The nanobody covers a mostly helical patch on a Klebsiella type III secretion system protein, where aromatic side chains lie among charged and polar ones. All the structures and binding outcomes here come from computation, and none has been measured.

Target sequence: MNTLQVPVINNSAAAPESSTVVNYFQDNSLLISKLSQSLKSNYLQDVDKRDVFDKDSEAYQVYGALTKLEQMASMNDVYRKENNIAGLQEINKLLKTIPSLA

Starting nanobody: QVQLQESGGGLVQAGGSLRLSCAAAGRSVRIYVVGWFRQAPGKEREFVGTMLWDDGSTYYADSVKGRFIISRDNAKNTVYLQMNSLKPEDTAVYYCAALASSYPNNEPKLYWGQGTQVTVSS

Modelled complex:
């Protein structure tokens, strides 16, 4: 089952960017950056890159997590540009369910 | 879904060179890591080398280091294995593998190609 489900919410309002949109976007961006840096600093340099193709390995888990964070960053940008508050809120909720790696 | 297709295998004399290709096909494919493996008859599959897609950094098995080079063409979602100074012990079926995702299921998954035969004659 895909544990990262980026919401597809068609709520394309033409309203100006609100402080709520900016705040969720910035909070999401900060969380993504902190989690990505933690994975890179604490784990990526220590894993055996030969093991990335073994689903049971730490290397697979680290690269899997990094790719999911990258996908969320991409959708964060999209939802910000669309003023899609619900999409931003869903990303925020998903990010807060990811355990700390630090 | 991602489909990996190897090509470029064949018969080559010892000391020769060969370049394998691995093309990733699918809807909006995103590649994160690629790798090459090989399997000789009656032996277990063996790691050859890997490349991280974001910065292009590579890592190789000791048995091929300095002789094999992984490269890529980002525009074609294609990775290559340049094999130089080939030896009879390099004879195997060569497989590419990738950690990748595609539309609509964005979950990163492991994909394997079907393999391409490389035969190095003495």
């Amino acid at each position: 089952m895909n544990t990262l489900q980026v919401p597809v919410i068609n709520n394309s309002a033409a309203a100006p960017e609100s402080s709520t949109v900016v705040n969720y976007f910035q909070d999401n961006s900060l969380l993504i950056s902190k989690l990505s840096q933690s994975l890179k600093s604490n784990y990526l340099q220590d894993v055996d890159k030969r093991d990335v193709f073994d689903k049971d390995s730490e290397a697979y888990q680290v690269y899997g997590a990094l790719t999911k964070l990258e996908q969320m960053a991409s959708m964060n940008d999209v939802y910000r540009k669309e003023n899609n508050i619900a999409g931003l809120q869903e990303i925020n909720k998903l990010l807060k369910t990811i355990p700390s790696l630090a | 879904q991602v489909q990996l297709q190897e090509s470029g295998g064949g018969l080559v004399q010892a000391g020769g060179s060969l370049r394998l290709s691995c093309a990733a096909a699918g809807r909006s494919v995103r590649i994160y890591v690629v790798g090459w493996f090989r399997q000789a008859p009656g032996k277990e599959r063996e790691f050859v080398g890997t490349m991280l897609w974001d910065d292009g950094s590579t890592y190789y098995a000791d048995s091929v280091k300095g002789r094999f080079i992984i490269s890529r063409d980002n525009a074609k979602n294609t990775v290559y294995l340049q094999m130089n100074s080939l030896k009879p012990e390099d004879t195997a079926v060569y497989y590419c593998a990738a950690l990748a995702s595609s539309y609509p299921n964005n979950e990163p998954k492991l994909y394997w190609g079907q393999g391409t035969q490389v035969t190095v004659s003495s």

Numbering runs sequentially along each chain, with no antibody scheme, and every mutation is in the binder. At the start, binder V33, F37, A97 and L110 gather around F53 in a target loop, while V33, L52 and L99 meet target Y63. Binder F47 and Y59 rest on target R50. Farther along, binder R30 forms a salt bridge with target E70, and Y32, S101 and the N106 backbone hydrogen-bond to target Q71. Each design is compared with its parent, the best design up to that point.

## Design 1: T50E and N106T

The T50E and N106T mutations compromise predicted affinity for the target. In the parent, T50 in CDR2 grazes target K49 and F53, and N106 in CDR3 makes a backbone hydrogen bond to target Q71. The variant has no reliable pose, so we cannot tell which change matters, and neither is kept.

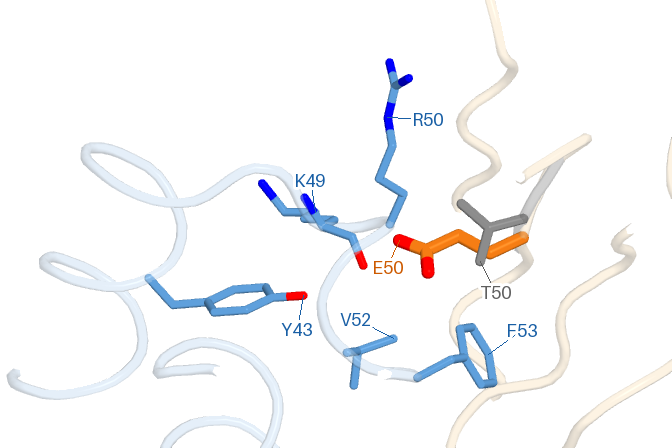
T50E near target K49, R50 and F53, with the old side chain gray, the new one orange and target residues blue. These views use one predicted model apiece and draw its polar contacts as dashes; some don't hold up in repeat predictions, and the text doesn't count them.

## Design 2: S101N

For S101N, the computed outcome against the parent is a wash. The longer asparagine in CDR3 makes no stable contact, giving up the serine's hydrogen bond to target Q71, and binder Y32 loses its bond to Q71 too. These exposed bonds may be worth little when water can replace them. The parent stays.

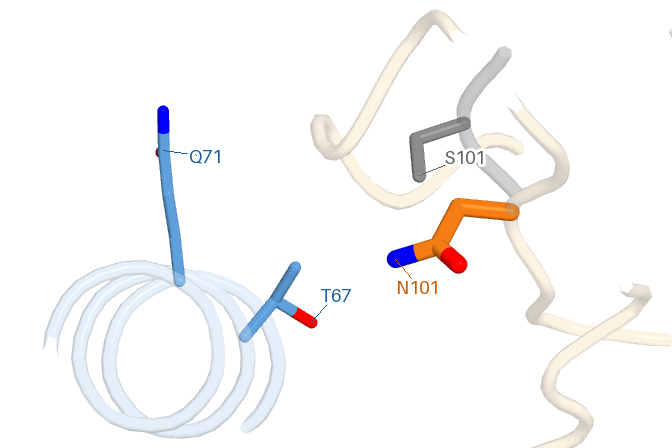
S101N with target T67 and Q71.

## Design 3: V34T and E107D

Versus the parent, V34T with E107D is predicted to bind about equally well. Residue 34 in CDR1 only brushes target F53 either way. In CDR3, D107 forms a salt bridge with target K68 where E107 has no steady partner. The extra ion pair brings no evident net benefit, and the parent is unchanged.

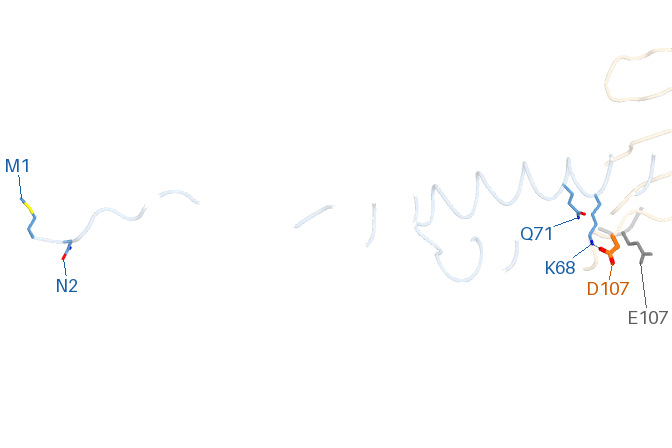
E107D with target K68 and Q71.

## Design 4: V33I and L52F

Together, V33I and L52F boost modelled affinity. I33 in CDR1 keeps the valine's contacts with target V52, F53 and Y63, with one more carbon to offer. In CDR2, L52 reaches only target Y63, whereas F52 also meets K49 and V52. Fuller packing plausibly outweighs the loss of the binder's Y32 bond to Q71 and L99 contact with Y63, though the credit cannot be divided. This becomes the parent.

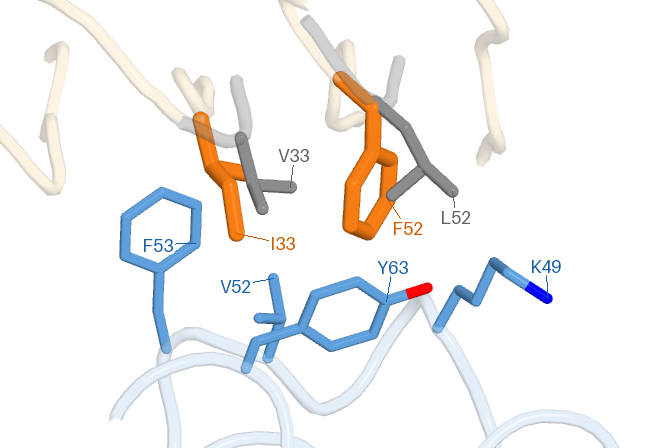
V33I and L52F with target K49, V52, F53 and Y63.

## Design 5: Y32G

With the parent as the reference, Y32G is a predicted gain. The CDR1 tyrosine lies against target T67; the glycine hydrogen-bonds to it through the backbone, and the pose shifts. Binder R30 picks up target Q71 and S74, and L99 trades target T67 for Y60, while binder F47 and A97 lose their packing. Removing the ring probably lets the loop settle against the helix. G32 is carried forward.

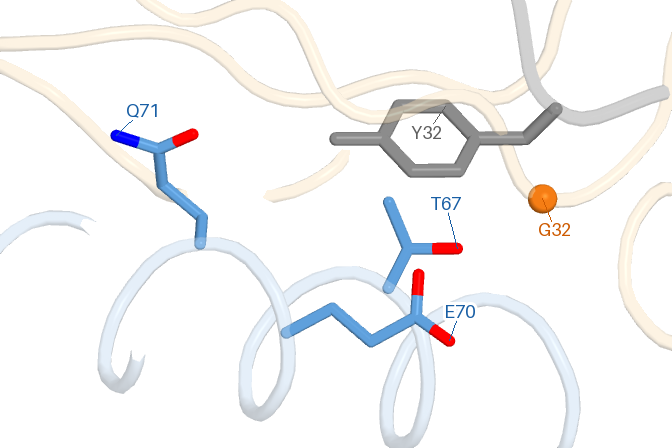
Y32G with target T67, E70 and Q71.

## Design 6: G32V and Y103M

The G32V and Y103M pair is expected to bind far worse than the parent. There, G32 bonds to target T67, and Y103 in CDR3 rests on target M75. A branched valine could crowd the close backbone approach, but without a trustworthy pose this is conjecture, and the methionine may contribute. Both are dropped.

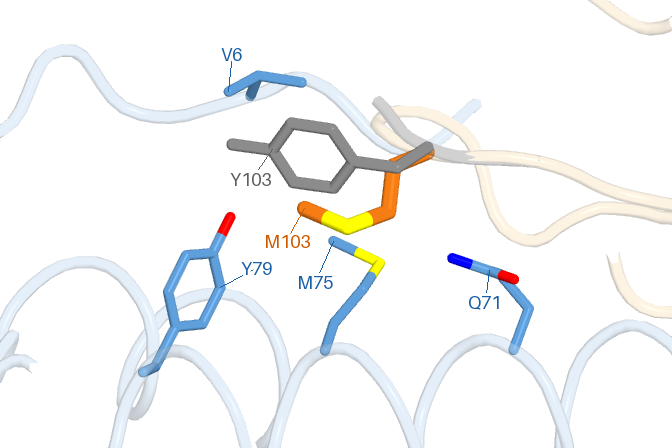
Y103M near target Q71, M75 and Y79, with the variant laid onto the earlier design's pose.

## Design 7: D54N and P104R

Combining D54N with P104R weakens predicted affinity. Binder D54 in CDR2 skims target L44 and Y63, while the neutral N54 packs against and hydrogen-bonds to target E70. R104 in CDR3 just reaches target Q71, where proline has no stable contact. Elsewhere, binder L99, S101 and L110 each lose an interaction, perhaps because the loop needs the proline's stiffness. The parent stands.

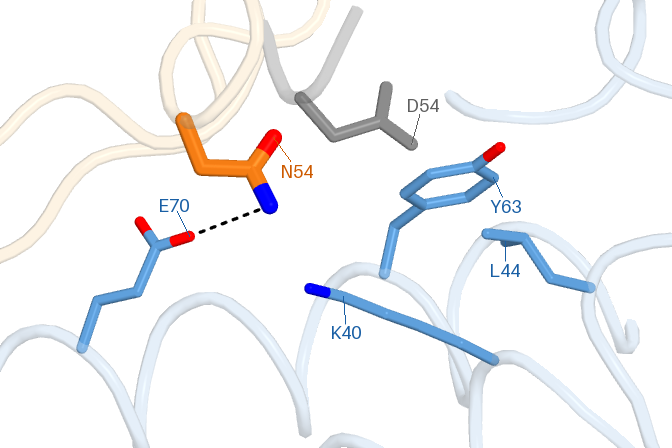
D54N with target K40, L44, Y63 and E70.

## Design 8: F52L and N106G

F52L with N106G comes out as a computed loss against the parent. Leucine keeps target Y63 but gives up K49 and V52, and glycine removes the asparagine's packing on target K68 and Q71. Both changes thin the interface, and new contacts from binder F47, T50 and A97 apparently do not compensate. Neither is retained.

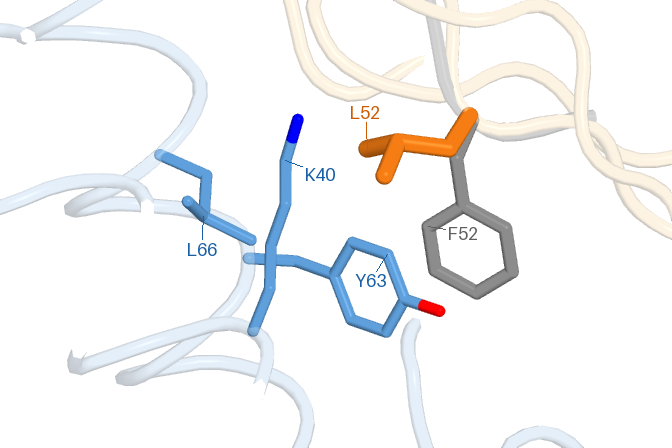
F52L with target K40, Y63 and L66, the old binder laid onto the new pose.

## Design 9: L99M and S101Y

Relative to the parent, L99M plus S101Y binds worse in the model. In CDR3, M99 keeps target Y60 and G64 but exchanges Y63 for T67. Y101 extends the serine's Q71 contact with a bond to that residue's backbone and packing on T67. The pose shifts, and binder R30 loses packing on target E70 and Q71, as does F52 on V52. The added bulk may unseat these neighbours, so the parent remains.

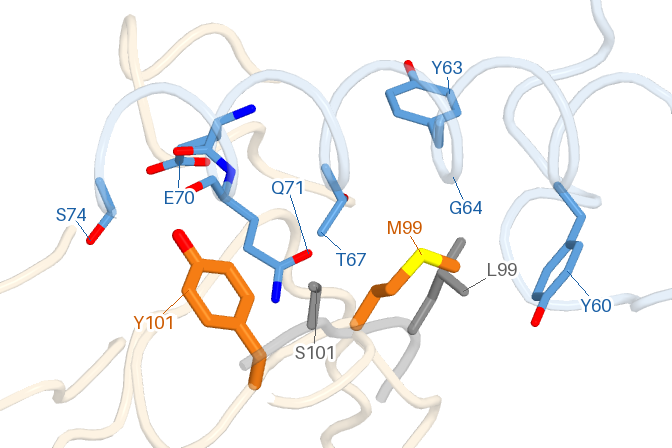
L99M and S101Y with target Y60, Y63, T67 and Q71.

## Design 10: E107Y and L110D

The E107Y and L110D mutations sharply reduce predicted affinity. In this parent, E107 pairs with target K68, and the tyrosine replaces that salt bridge with glancing contacts. D110, late in CDR3, gains a salt bridge to target K55 and another hydrogen bond to Y60, but abandons the leucine's contact with target F53. Either loss could matter, as could the cost of desolvating a carboxylate. Both are discarded.

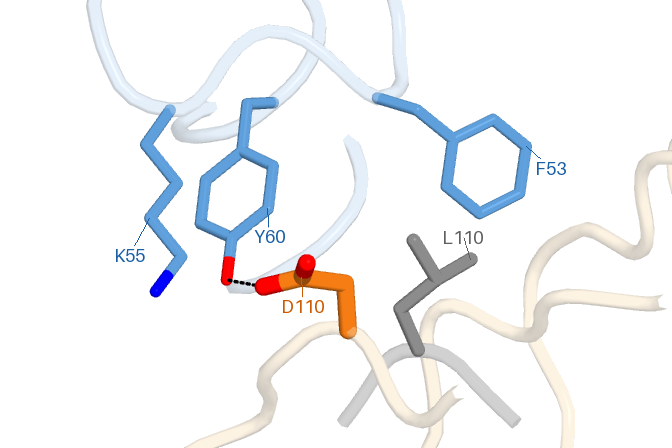
L110D with target F53, K55 and Y60.

## Design 11: S57G and P104L

Set against the parent, S57G with P104L is a large predicted loss. Glycine in CDR2 gives up only a faint touch on target K49. Unlike the proline, L104 packs against target M72, M75, Y79 and I91 and makes a backbone bond to K68. The pose moves, however, and binder F52 leaves target V52 while Y103 leaves M75. The contacts alone do not explain so large a drop, and the parent is kept.

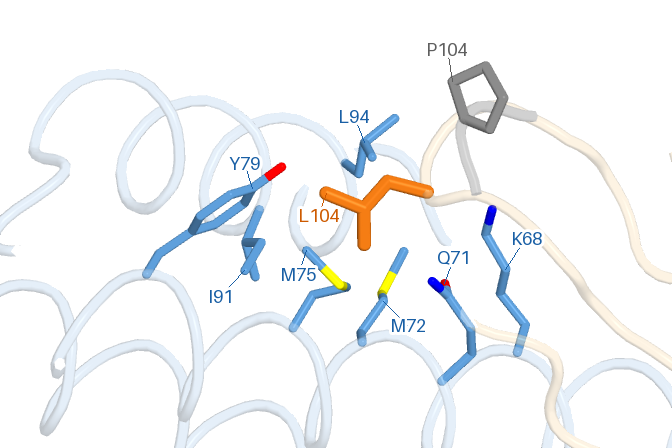
P104L with target K68, M72, M75, Y79 and I91, the old binder laid onto the new pose.

## Design 12: S102P and Y103D

Compared with the parent, S102P with Y103D is expected to bind worse. Residue 102 in CDR3 hardly reaches target Q71 in either form. D103 loses the tyrosine's contact with target M75, a greasy partner ill suited to aspartate, although binder P104 now meets M75 and Q71. Losing the ring is a plausible cause, but P102 may also constrain the loop. Neither is adopted.

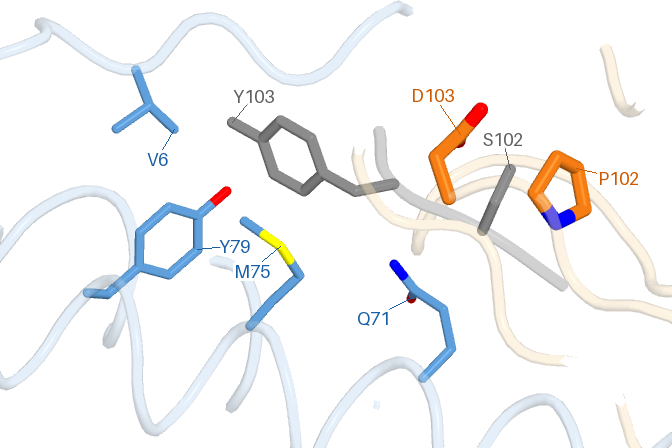
S102P and Y103D with target Q71, M75 and Y79.

## Design 13: F52D and L110S

The F52D and L110S mutations raise computed affinity. D52 gives up the phenylalanine's packing on target K49 and V52, but stays against Y63 and hydrogen-bonds to it. S110 lets go of target Y60, keeps F53 and bonds to the F53 backbone. Binder F47 and A97 regain their packing, although binder D54 comes close to the like-charged target E70. Short side chains with well-placed hydrogen bonds seem to suit these sites, though the pair is tested only together. It becomes the parent.

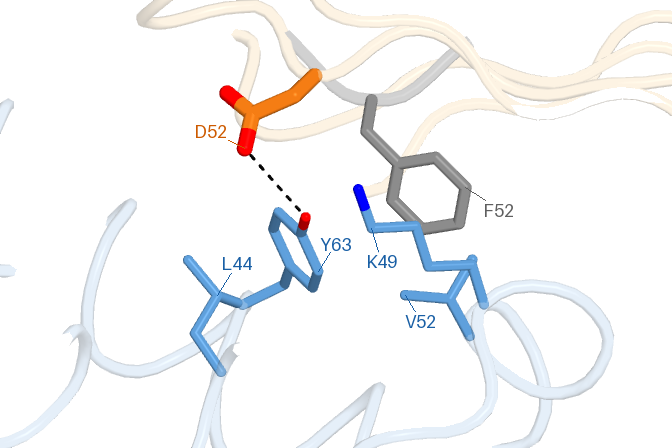
F52D with target L44, K49, V52 and Y63.

## Design 14: G32S and L99R

For G32S with L99R, the modelled result against the parent is a loss. S32 packs on target Y63, which glycine only skims. R99 keeps target F53 and Y60 and bonds to the Y60 backbone, but loses the leucine's contact with Y63. Placing a charge among these aromatics may be costly, and the serine may crowd CDR1. The parent is retained.

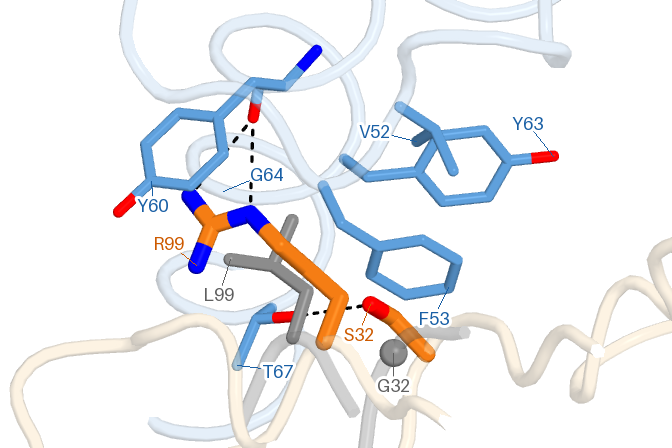
G32S and L99R with target F53, Y60, Y63 and T67.

## Design 15: S110M

Versus the parent, S110M is predicted to bind worse. Methionine spreads over target F53, K55 and Y60, but cannot make the serine's hydrogen bond to the F53 backbone. Binder I33 and L99 also lose contact with F53. This single change suggests that a small hydroxyl side chain both anchors the target loop and leaves room for others to close around it. S110 stays.

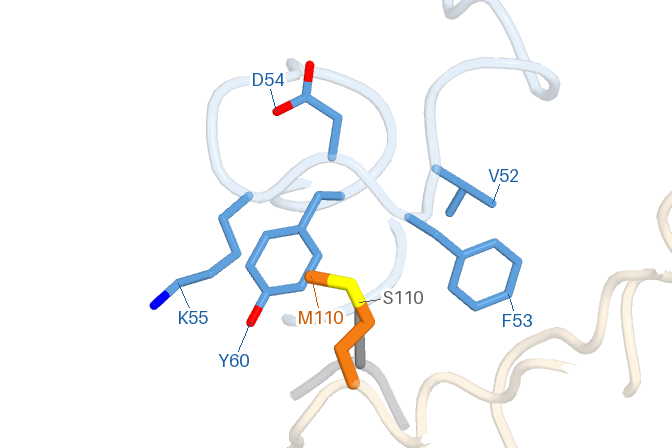
S110M with target F53, K55 and Y60.

## Design 16: T50E and S110R

T50E with S110R severely compromises predicted affinity. Like threonine, E50 touches the target only lightly. R110 lies against target F53 and Y60 without the serine's bond to the backbone. Binder D52 leaves target Y63 for a salt bridge with K49, and L99 loses F53. The aromatic centre appears disrupted from both sides, and neither mutation is kept.

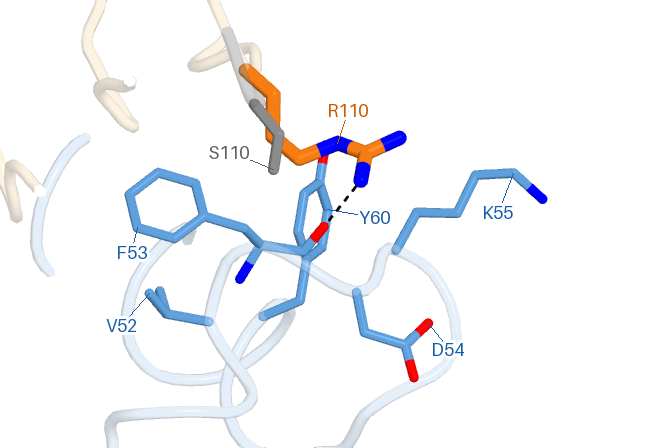
S110R with target F53, K55 and Y60.

## What the target wants

The best design overall is design 13, carrying Y32G, V33I, L52D and L110S relative to the start. It is predicted to bind far better than the starting nanobody, with a confidently modelled interface.

Final nanobody: QVQLQESGGGLVQAGGSLRLSCAAAGRSVRIGIVGWFRQAPGKEREFVGTMDWDDGSTYYADSVKGRFIISRDNAKNTVYLQMNSLKPEDTAVYYCAALASSYPNNEPKSYWGQGTQVTVSS

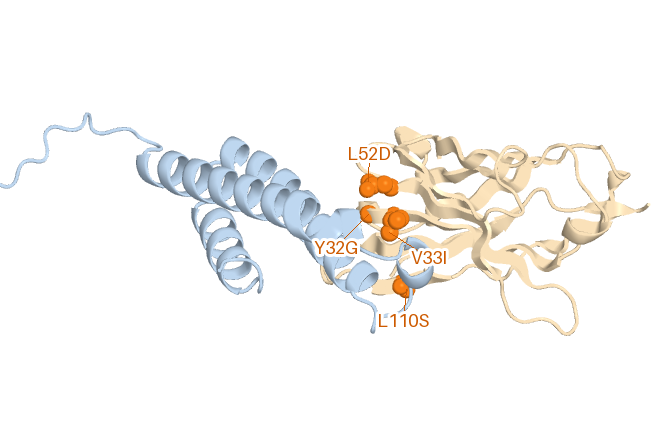
The final complex, with the target pale blue, the binder pale orange and side chains that differ from the start as orange spheres.

The predictions favor a hydrophobic core around target F53 and Y63, supplied by binder I33, A97 and L99 with framework F37 and W112. Beside it they favor short polar side chains: serine at 110 for the F53 backbone and, less certainly, aspartate at 52 for Y63. Glycine is preferred at 32, facing target T67. Around the rim, the best design keeps binder F47 and Y59 on target R50, R30 on E70, Q71 and S74, and N106 on Q71, with acidic D54 and E107 paired to target K40 and K68.

The predictions disfavor long side chains at binder 110. Designs with glutamate at 50, or with L99, Y103 or P104 replaced, also fare worse, though always alongside a second mutation. Extra salt bridges and hydrophobic contacts are no guarantee of predicted affinity, especially when they loosen the binder's hold around target F53 and Y63.